# Design review: a nanobody against a thioredoxin-like fold domain-containing protein

The target is a thioredoxin-like fold domain-containing protein.

Target sequence: MTKQNIKVLGSGCATCETLYNKVLAVAKEIEPTTEVEYSTDISKIVELGAMSSPVFAINDKIITAGRIPDDEEIKTAILENSKI

Starting nanobody, numbered sequentially along its chain: QVQLVESGGGLVQAEGSLRLSCLVSGDFSDFLFMGWYRQAPGKQREFVARILKSGKTIYADSVRGRFTISKDNSKKTLYLQMGSLQPEDTAVYYCRLFLKGNYWGQGTQVTVSS

Structure prediction before any mutation:
Amino acid sequence: MTKQNIKVLGSGCATCETLYNKVLAVAKEIEPTTEVEYSTDISKIVELGAMSSPVFAINDKIITAGRIPDDEEIKTAILENSKI
Amino acid sequence: QVQLVESGGGLVQAEGSLRLSCLVSGDFSDFLFMGWYRQAPGKQREFVARILKSGKTIYADSVRGRFTISKDNSKKTLYLQMGSLQPEDTAVYYCRLFLKGNYWGQGTQVTVSS
Repeated sequence: MTKQNIKVLGSGCATCETLYNKVLAVAKEIEPTTEVEYSTDISKIVELGAMSSPVFAINDKIITAGRIPDDEEIKTAILENSKI
Repeated sequence: QVQLVESGGGLVQAEGSLRLSCLVSGDFSDFLFMGWYRQAPGKQREFVARILKSGKTIYADSVRGRFTISKDNSKKTLYLQMGSLQPEDTAVYYCRLFLKGNYWGQGTQVTVSS
């Protein structure tokens, strides 16, 4: 089984929590057992090469940085970049 | 209501080929994606291939270049063409349709002998 890592990185602000909750809801619609990592470790943002927060990433690929995508954008990203 | 029926599984020698079919009953014009998953004995079910409404295809790394997902809308059938089969591909293969929820077939056994 290929391990799938869907994550949201940010400072812990309301915008970051909003993104996390949207990503989790969409991911669980596709696969109810899906987990989404939420981290406020700034070094992870730098390690991915992102210049802004919050960051939405799948398997270490930056999907968005510095904005909250809508539900359809999140859904498309998950279906194209993850194996759930 | 939507129902999925897989067929085409069986016993095949290593390096052989099989084509799996998944016949869809009911209206699925609003599907988000269709796909194939597999479950080997003692393992968790894993993703194999997916085709999106746009026609884009996504493959697990372990099958890329060997398997091809496709669909025939006139026959309401999803296909998985499997080539260069190895014993590690032995599993029950499941068809999946995501519409307003998940629909799964009952599975078809693929066994690859060495």

All structures and binding outcomes here are computational predictions, and none has been measured.

## R50Y and F98L

The first variant changes two binder residues. R50, in CDR2, hydrogen-bonds to the backbone of target L79, S82 and I84 and rests against L79. F98, in CDR3, lies against target E29.

Together, R50Y and F98L are predicted to be very harmful, and the starting design remains the parent sequence. The variant cannot be placed reliably on the target. Tyrosine probably cannot reproduce arginine's spread of hydrogen bonds, although the smaller side chain at binder position 98 may also contribute.

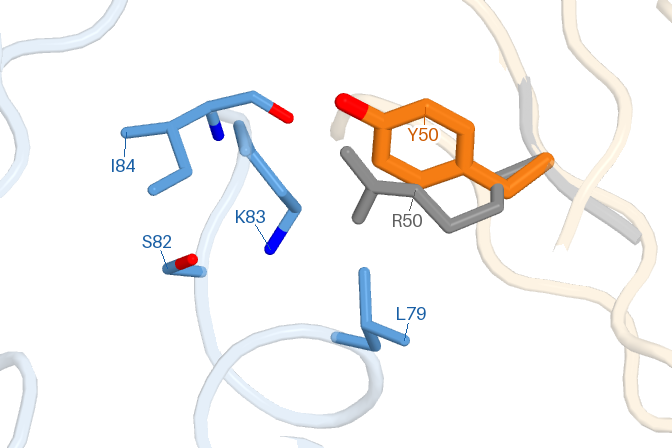
R50Y is overlaid on the parent's pose near target L79, S82, K83 and I84, with the old side chain gray, the new one orange and target residues blue. Each close-up shows one of several predicted models, with close polar atoms joined by dashes; only those that persist from model to model count as bonds in the text.

## R50W

Here the only change puts tryptophan in place of binder R50, which holds the backbone at the target's C-terminal end.

Predicted affinity decreases sharply, so the change is dropped. No dependable binding arrangement emerges. Tryptophan offers plenty of surface for target L79, but its rigid ring is likely a poor substitute for a flexible side chain that donates hydrogen bonds in several directions.

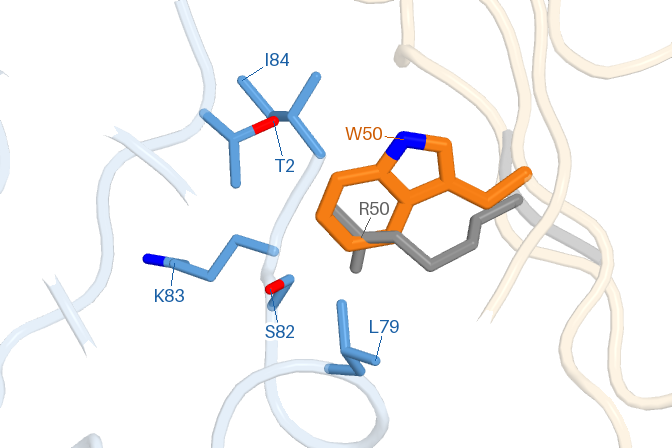
R50W appears with target T2, L79, S82, K83 and I84.

## R50H, F98Y and N102I

This variant replaces the backbone-binding R50 with histidine and adds a hydroxyl to F98, next to target E29. It also puts isoleucine at CDR3 residue N102, which only grazes target E29 and I30.

The combination is predicted to be strongly harmful and is not kept. Its contacts are too uncertain to read. Histidine is shorter than arginine and usually neutral, a plausible cause that cannot be separated from the CDR3 changes.

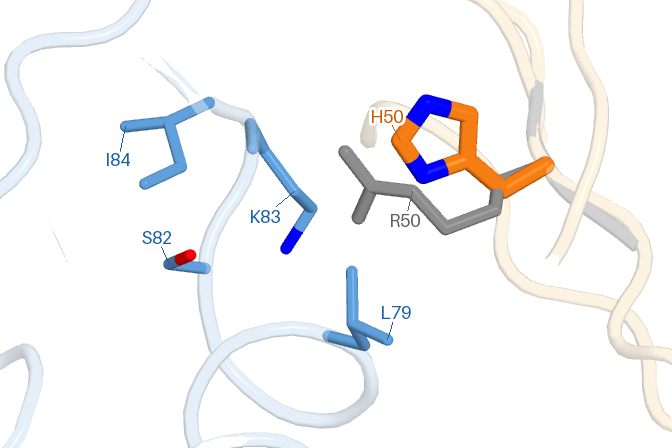
R50H is superimposed on the parent's pose beside target L79, S82, K83 and I84.

## R50Q

Glutamine, a neutral hydrogen-bond donor, replaces the binder arginine that reaches target L79, S82 and I84.

The result is a large decrease in predicted affinity, and R50 stays. The variant finds no convincing position on the target. Polarity alone seems insufficient: the site probably needs arginine's combination of reach, charge and donor geometry.

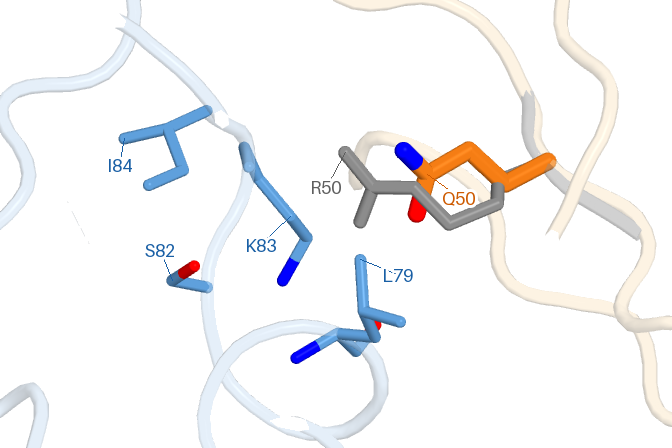
R50Q is laid onto the parent's pose with target L79, S82, K83 and I84.

## F33Y, L52Y and K56W

Binder F33, in CDR1, contacts target I30 and L79. In CDR2, L52 also meets target L79, while K56 lies along target E80 and forms a salt bridge with it. The first two become tyrosine and the third tryptophan.

These changes are predicted to be very harmful as a group, and none is retained. The modelled complex is unreliable. Added bulk around target L79 and removal of the charge facing E80 are both possible causes.

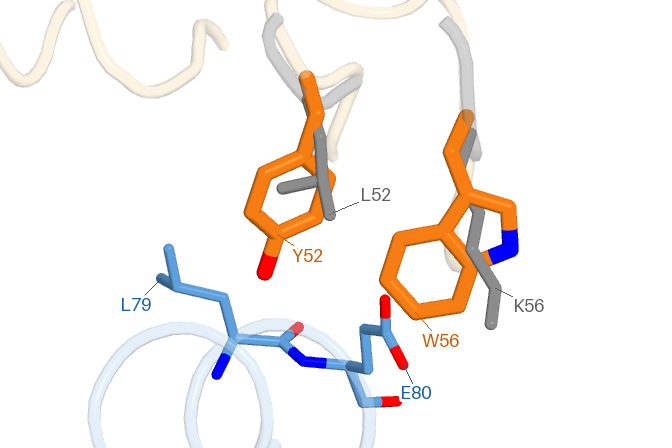
K56W and L52Y are overlaid on the parent's pose near target L79 and E80.

## F31A and I58E

Alanine replaces binder F31, a CDR1 residue with no consistent target contact. Glutamate replaces I58, a CDR2 residue that sits against target E80.

Predicted affinity falls steeply, leaving the parent sequence unchanged. No clear binding mode remains. A carboxylate beside target E80 could be repelled, but this pair does not reveal what each change costs.

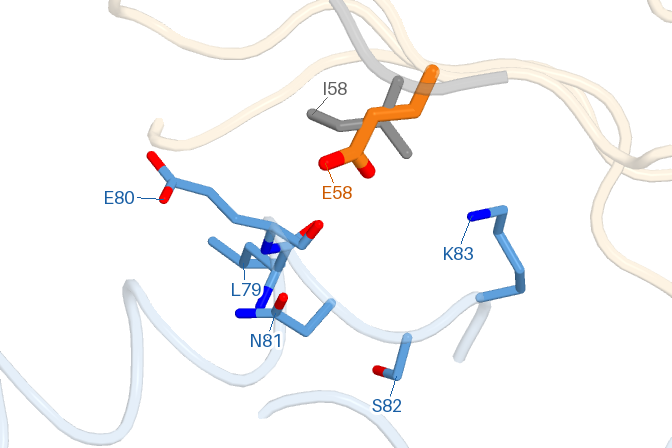
I58E is shown with target L79, E80, N81, S82 and K83.

## L52Y and K56L

Binder L52, against target L79, becomes tyrosine, and K56, the salt-bridge partner of target E80, becomes leucine.

The pair is predicted to do substantial harm and is set aside. The binder's placement is uncertain even with its F33 intact. Tyrosine may crowd the target helix, and leucine cannot pair with an acidic side chain; either or both could matter.

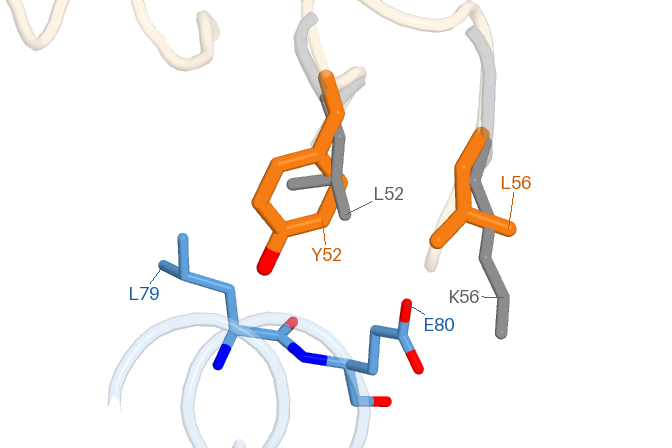
L52Y and K56L are superimposed on the parent's pose beside target L79 and E80.

## I58E

This variant changes only binder I58, exchanging its nonpolar contact with target E80 for an acidic side chain.

On its own, I58E is predicted to be very harmful, so isoleucine stays. There is no trustworthy pose to inspect. The change is enough to cause a large loss without F31A, plausibly through lost packing compounded by charge repulsion.

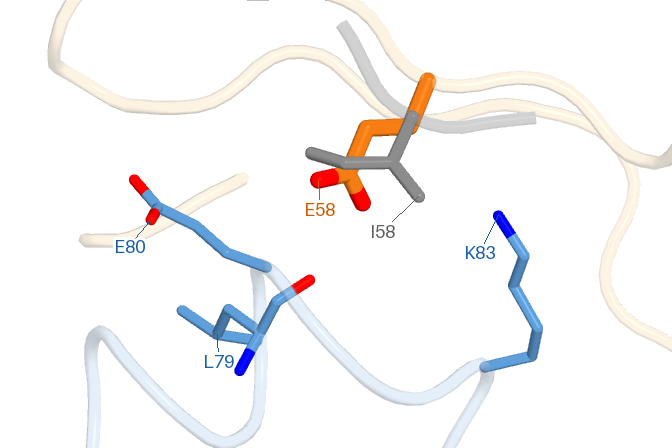
I58E appears beside target L79, E80 and K83.

## I58H and F98R

Histidine replaces binder I58 next to target E80, and arginine replaces binder F98 next to target E29.

Predicted affinity decreases greatly, and neither change goes forward. The prediction does not settle on an interface. Arginine could in principle pair with target E29, but any such attraction apparently fails to offset the replacement of these hydrophobic side chains.

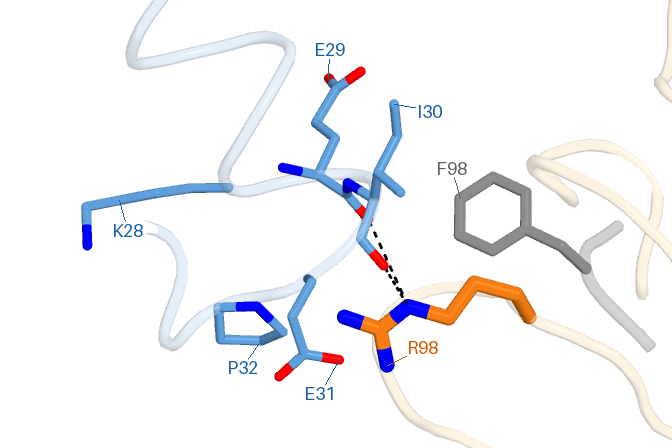
F98R is drawn with target K28, E29, I30, E31 and P32.

## I58S

Small, uncharged serine takes the place of binder I58, which leans on target E80.

This change is predicted to be strongly harmful and is discarded. Again the binder has no well-defined position. Because serine adds no charge, repulsion cannot explain every loss at position 58. The common factor is more likely the removal of isoleucine's nonpolar bulk.

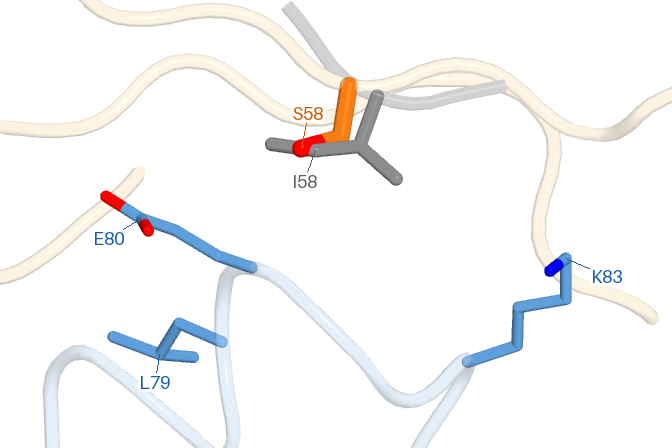
I58S is shown near target L79, E80 and K83.

## L32D, F33L and G101D

In the binder's CDR1, L32 touches target K75 and L79 and becomes aspartate, while F33 touches target I30 and L79 and becomes leucine. CDR3 residue G101, which has no stable contact, also becomes aspartate.

Predicted affinity increases, and this variant becomes the parent sequence. Binder L33 keeps the contact with target L79, but neither aspartate engages the target consistently. Elsewhere, binder R96 gains a hydrogen bond to the backbone of target E29 and contact with I30, and binder F98 reaches target K75. Binder L52 loses target L79, and binder K56 loses its packing and salt bridge with target E80. The benefit may come from a closer fit of CDR3, though no single change can take the credit.

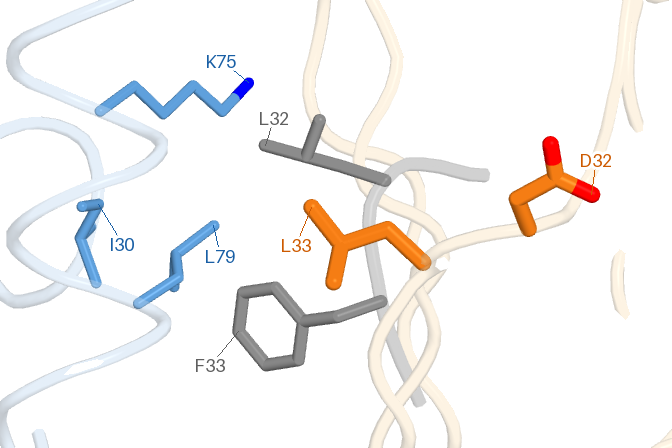
F33L and L32D appear with target I30, K75 and L79.

## K56R

Binder K56, which has no persistent target contact in the new parent sequence, becomes arginine.

The change is predicted to be helpful and is carried forward. R56 makes only a glancing contact with target E80. Its longer reach and broader charged group may suit that acidic neighbor, but so light a contact explains the gain only in part.

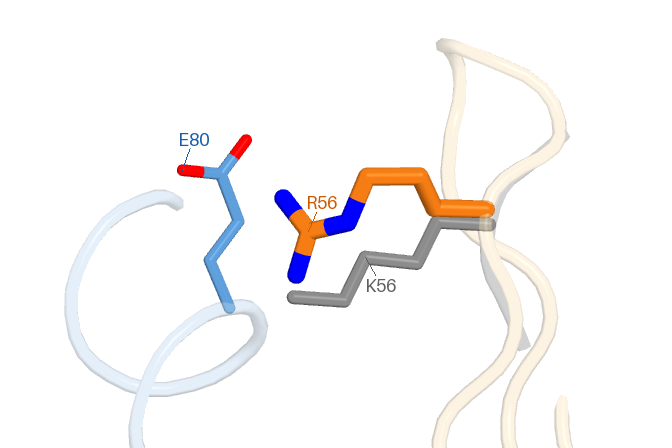
K56R is shown with target E80.

## L52Y

Tyrosine is now the sole change, replacing binder L52, which in this parent sequence rests against target E80.

A large drop in predicted affinity follows, and leucine is retained. The complex can no longer be modelled with confidence. With the change isolated, the likeliest reading is that the space beside the target helix accommodates leucine but not a long, rigid aromatic side chain.

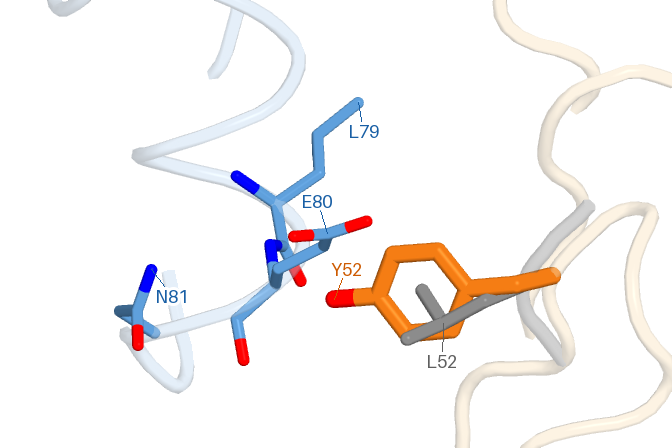
L52Y is overlaid on the parent's pose near target L79, E80 and N81.

## F31A

This variant trims binder F31 to alanine, removing a CDR1 ring that makes no lasting contact with the target.

F31A is predicted to be very harmful and is not adopted. A31 also lacks a steady contact, but the binder shifts. Its D32 now meets target K75 in a salt bridge while approaching the like-charged target E72. Binder Y37, R50 and I58 lose packing against target I84, L79 and K83, respectively. Direct contacts at position 31 do not explain the loss; the ring may support the shape of CDR1 and thereby the binder's orientation.

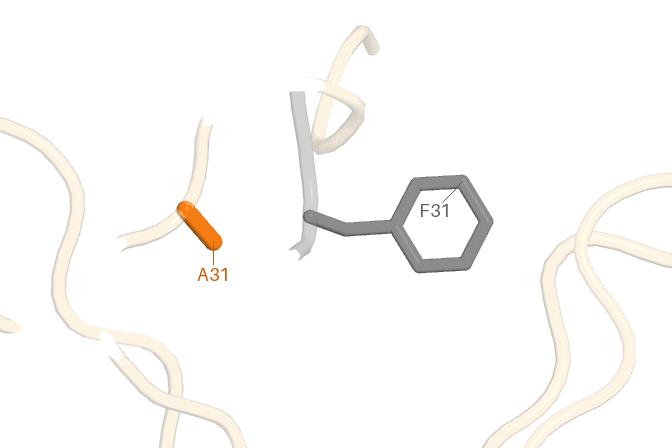
F31A is shown with the parent binder laid onto the variant's pose and no target residue close enough to draw.

## R50N, L52F and F98W

Asparagine replaces binder R50, still bonded to the backbone of target L79, S82 and I84. Phenylalanine replaces binder L52 beside target E80, and tryptophan replaces binder F98, now against target K75 and L79.

Predicted affinity decreases markedly, so the parent sequence stands. No credible pose is found. A short amide at 50 and a ring at 52 resemble the isolated R50Q and L52Y changes and may fail for similar reasons. The effect of F98W itself is unknown.

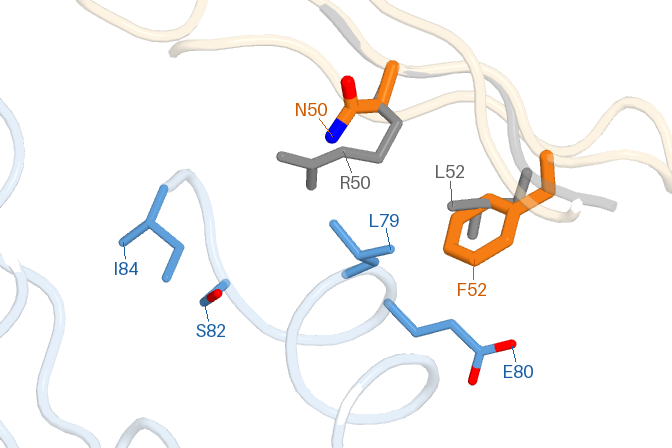
R50N and L52F are superimposed on the parent's pose with target L79, E80, S82 and I84.

## L33F and L99S

Binder L33, in contact with target L79, returns to phenylalanine. CDR3 residue L99, whose backbone hydrogen-bonds to target K75, becomes serine.

The pair is predicted to be helpful, and both changes enter the parent sequence. F33 still covers target L79, S99 has no regular target contact, and binder F98 loses its contact with L79. Binder D32 now lies against target K75 and forms a salt bridge, although it also nears target E72. A fuller fit at L79 or the new charge pair could contribute, but the changes are not tested separately. The same salt bridge appears with F31A, so it does not guarantee a gain.

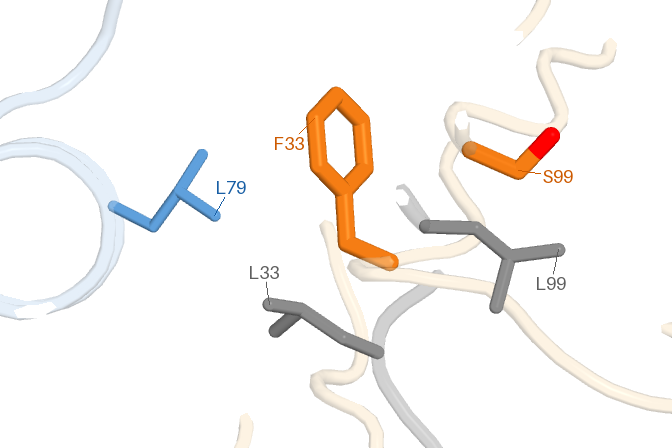
L33F and L99S are drawn with target L79.

## L52W, I58V and Y59W

These changes all fall in the binder's CDR2. L52 contacts target L79 and E80, I58 contacts target E80, and the backbone of Y59 hydrogen-bonds to target K83. Valine replaces the isoleucine, and tryptophan replaces the other two.

The set is predicted to be highly harmful and is rejected. Its binding geometry is unresolved. Crowding at 52 would agree with L52Y, but reduced packing at 58 or a disturbed backbone at 59 could also contribute.

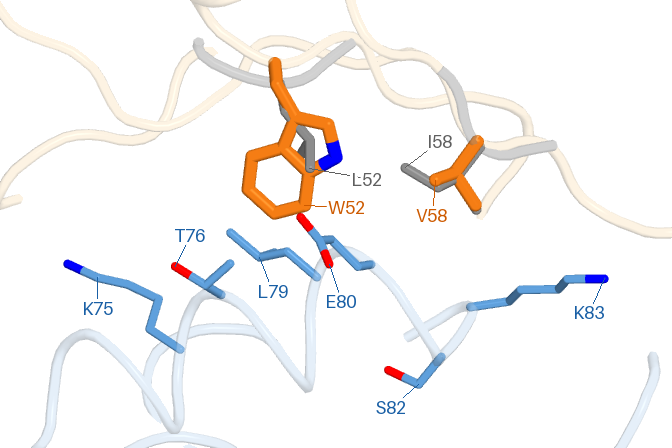
L52W and I58V are laid onto the parent's pose near target K75, L79, E80 and K83.

## The design with L32D, K56R, L99S and G101D

The best design carries these four changes, and its predicted affinity is far higher than that of the starting nanobody. Its interface is modelled with confidence.

Final sequence: QVQLVESGGGLVQAEGSLRLSCLVSGDFSDFDFMGWYRQAPGKQREFVARILKSGRTIYADSVRGRFTISKDNSKKTLYLQMGSLQPEDTAVYYCRLFSKDNYWGQGTQVTVSS

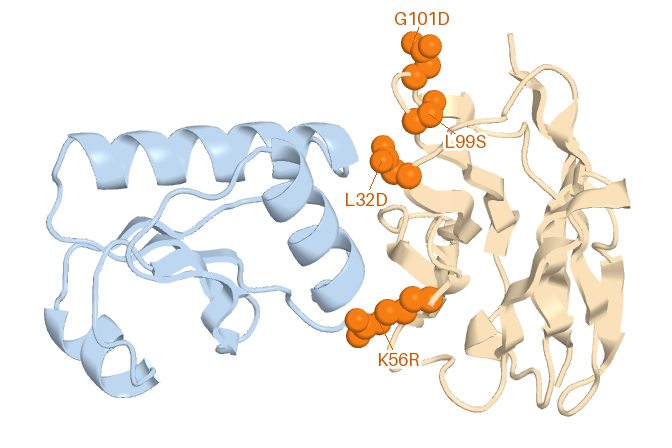
The whole final complex shows the target in pale blue and the binder in pale orange, with the side chains of L32D, K56R, L99S and G101D as orange spheres.

## What this target wants from a binder

The predictions favor a binder that grips the end of the target's last helix and the tail after it. Arginine at binder position 50 is central, bonding to the backbone of target L79, S82 and I84; every variant that replaces it fares far worse. Around it, binder Y37 holds target I84, while binder F47, Y59 and D61 meet target K83 through packing, a backbone hydrogen bond and a salt bridge. Binder R64 brings a like charge near that same lysine. None of these supporting positions is tested alone.

Along target L79 and E80, the predictions favor a hydrophobic residue at binder position 33, leucine at 52, isoleucine at 58 and arginine over lysine at 56. In the final model, R56 forms a salt bridge with target E80, and binder D32 pairs with target K75 despite the nearby E72. At the neighboring patch, binder F98 covers target E29 and I30, binder R96 bonds to the backbone of target I30, and binder R45 pairs with target E31. Binder D32, S99 and D101 are supported only as parts of combinations.

The changes to avoid, by these predictions, are replacing binder R50, putting an aromatic ring at 52 and making 58 polar or acidic. Binder F31 is also worth preserving, because trimming it sharply lowers predicted affinity even though it has no steady contact with the target.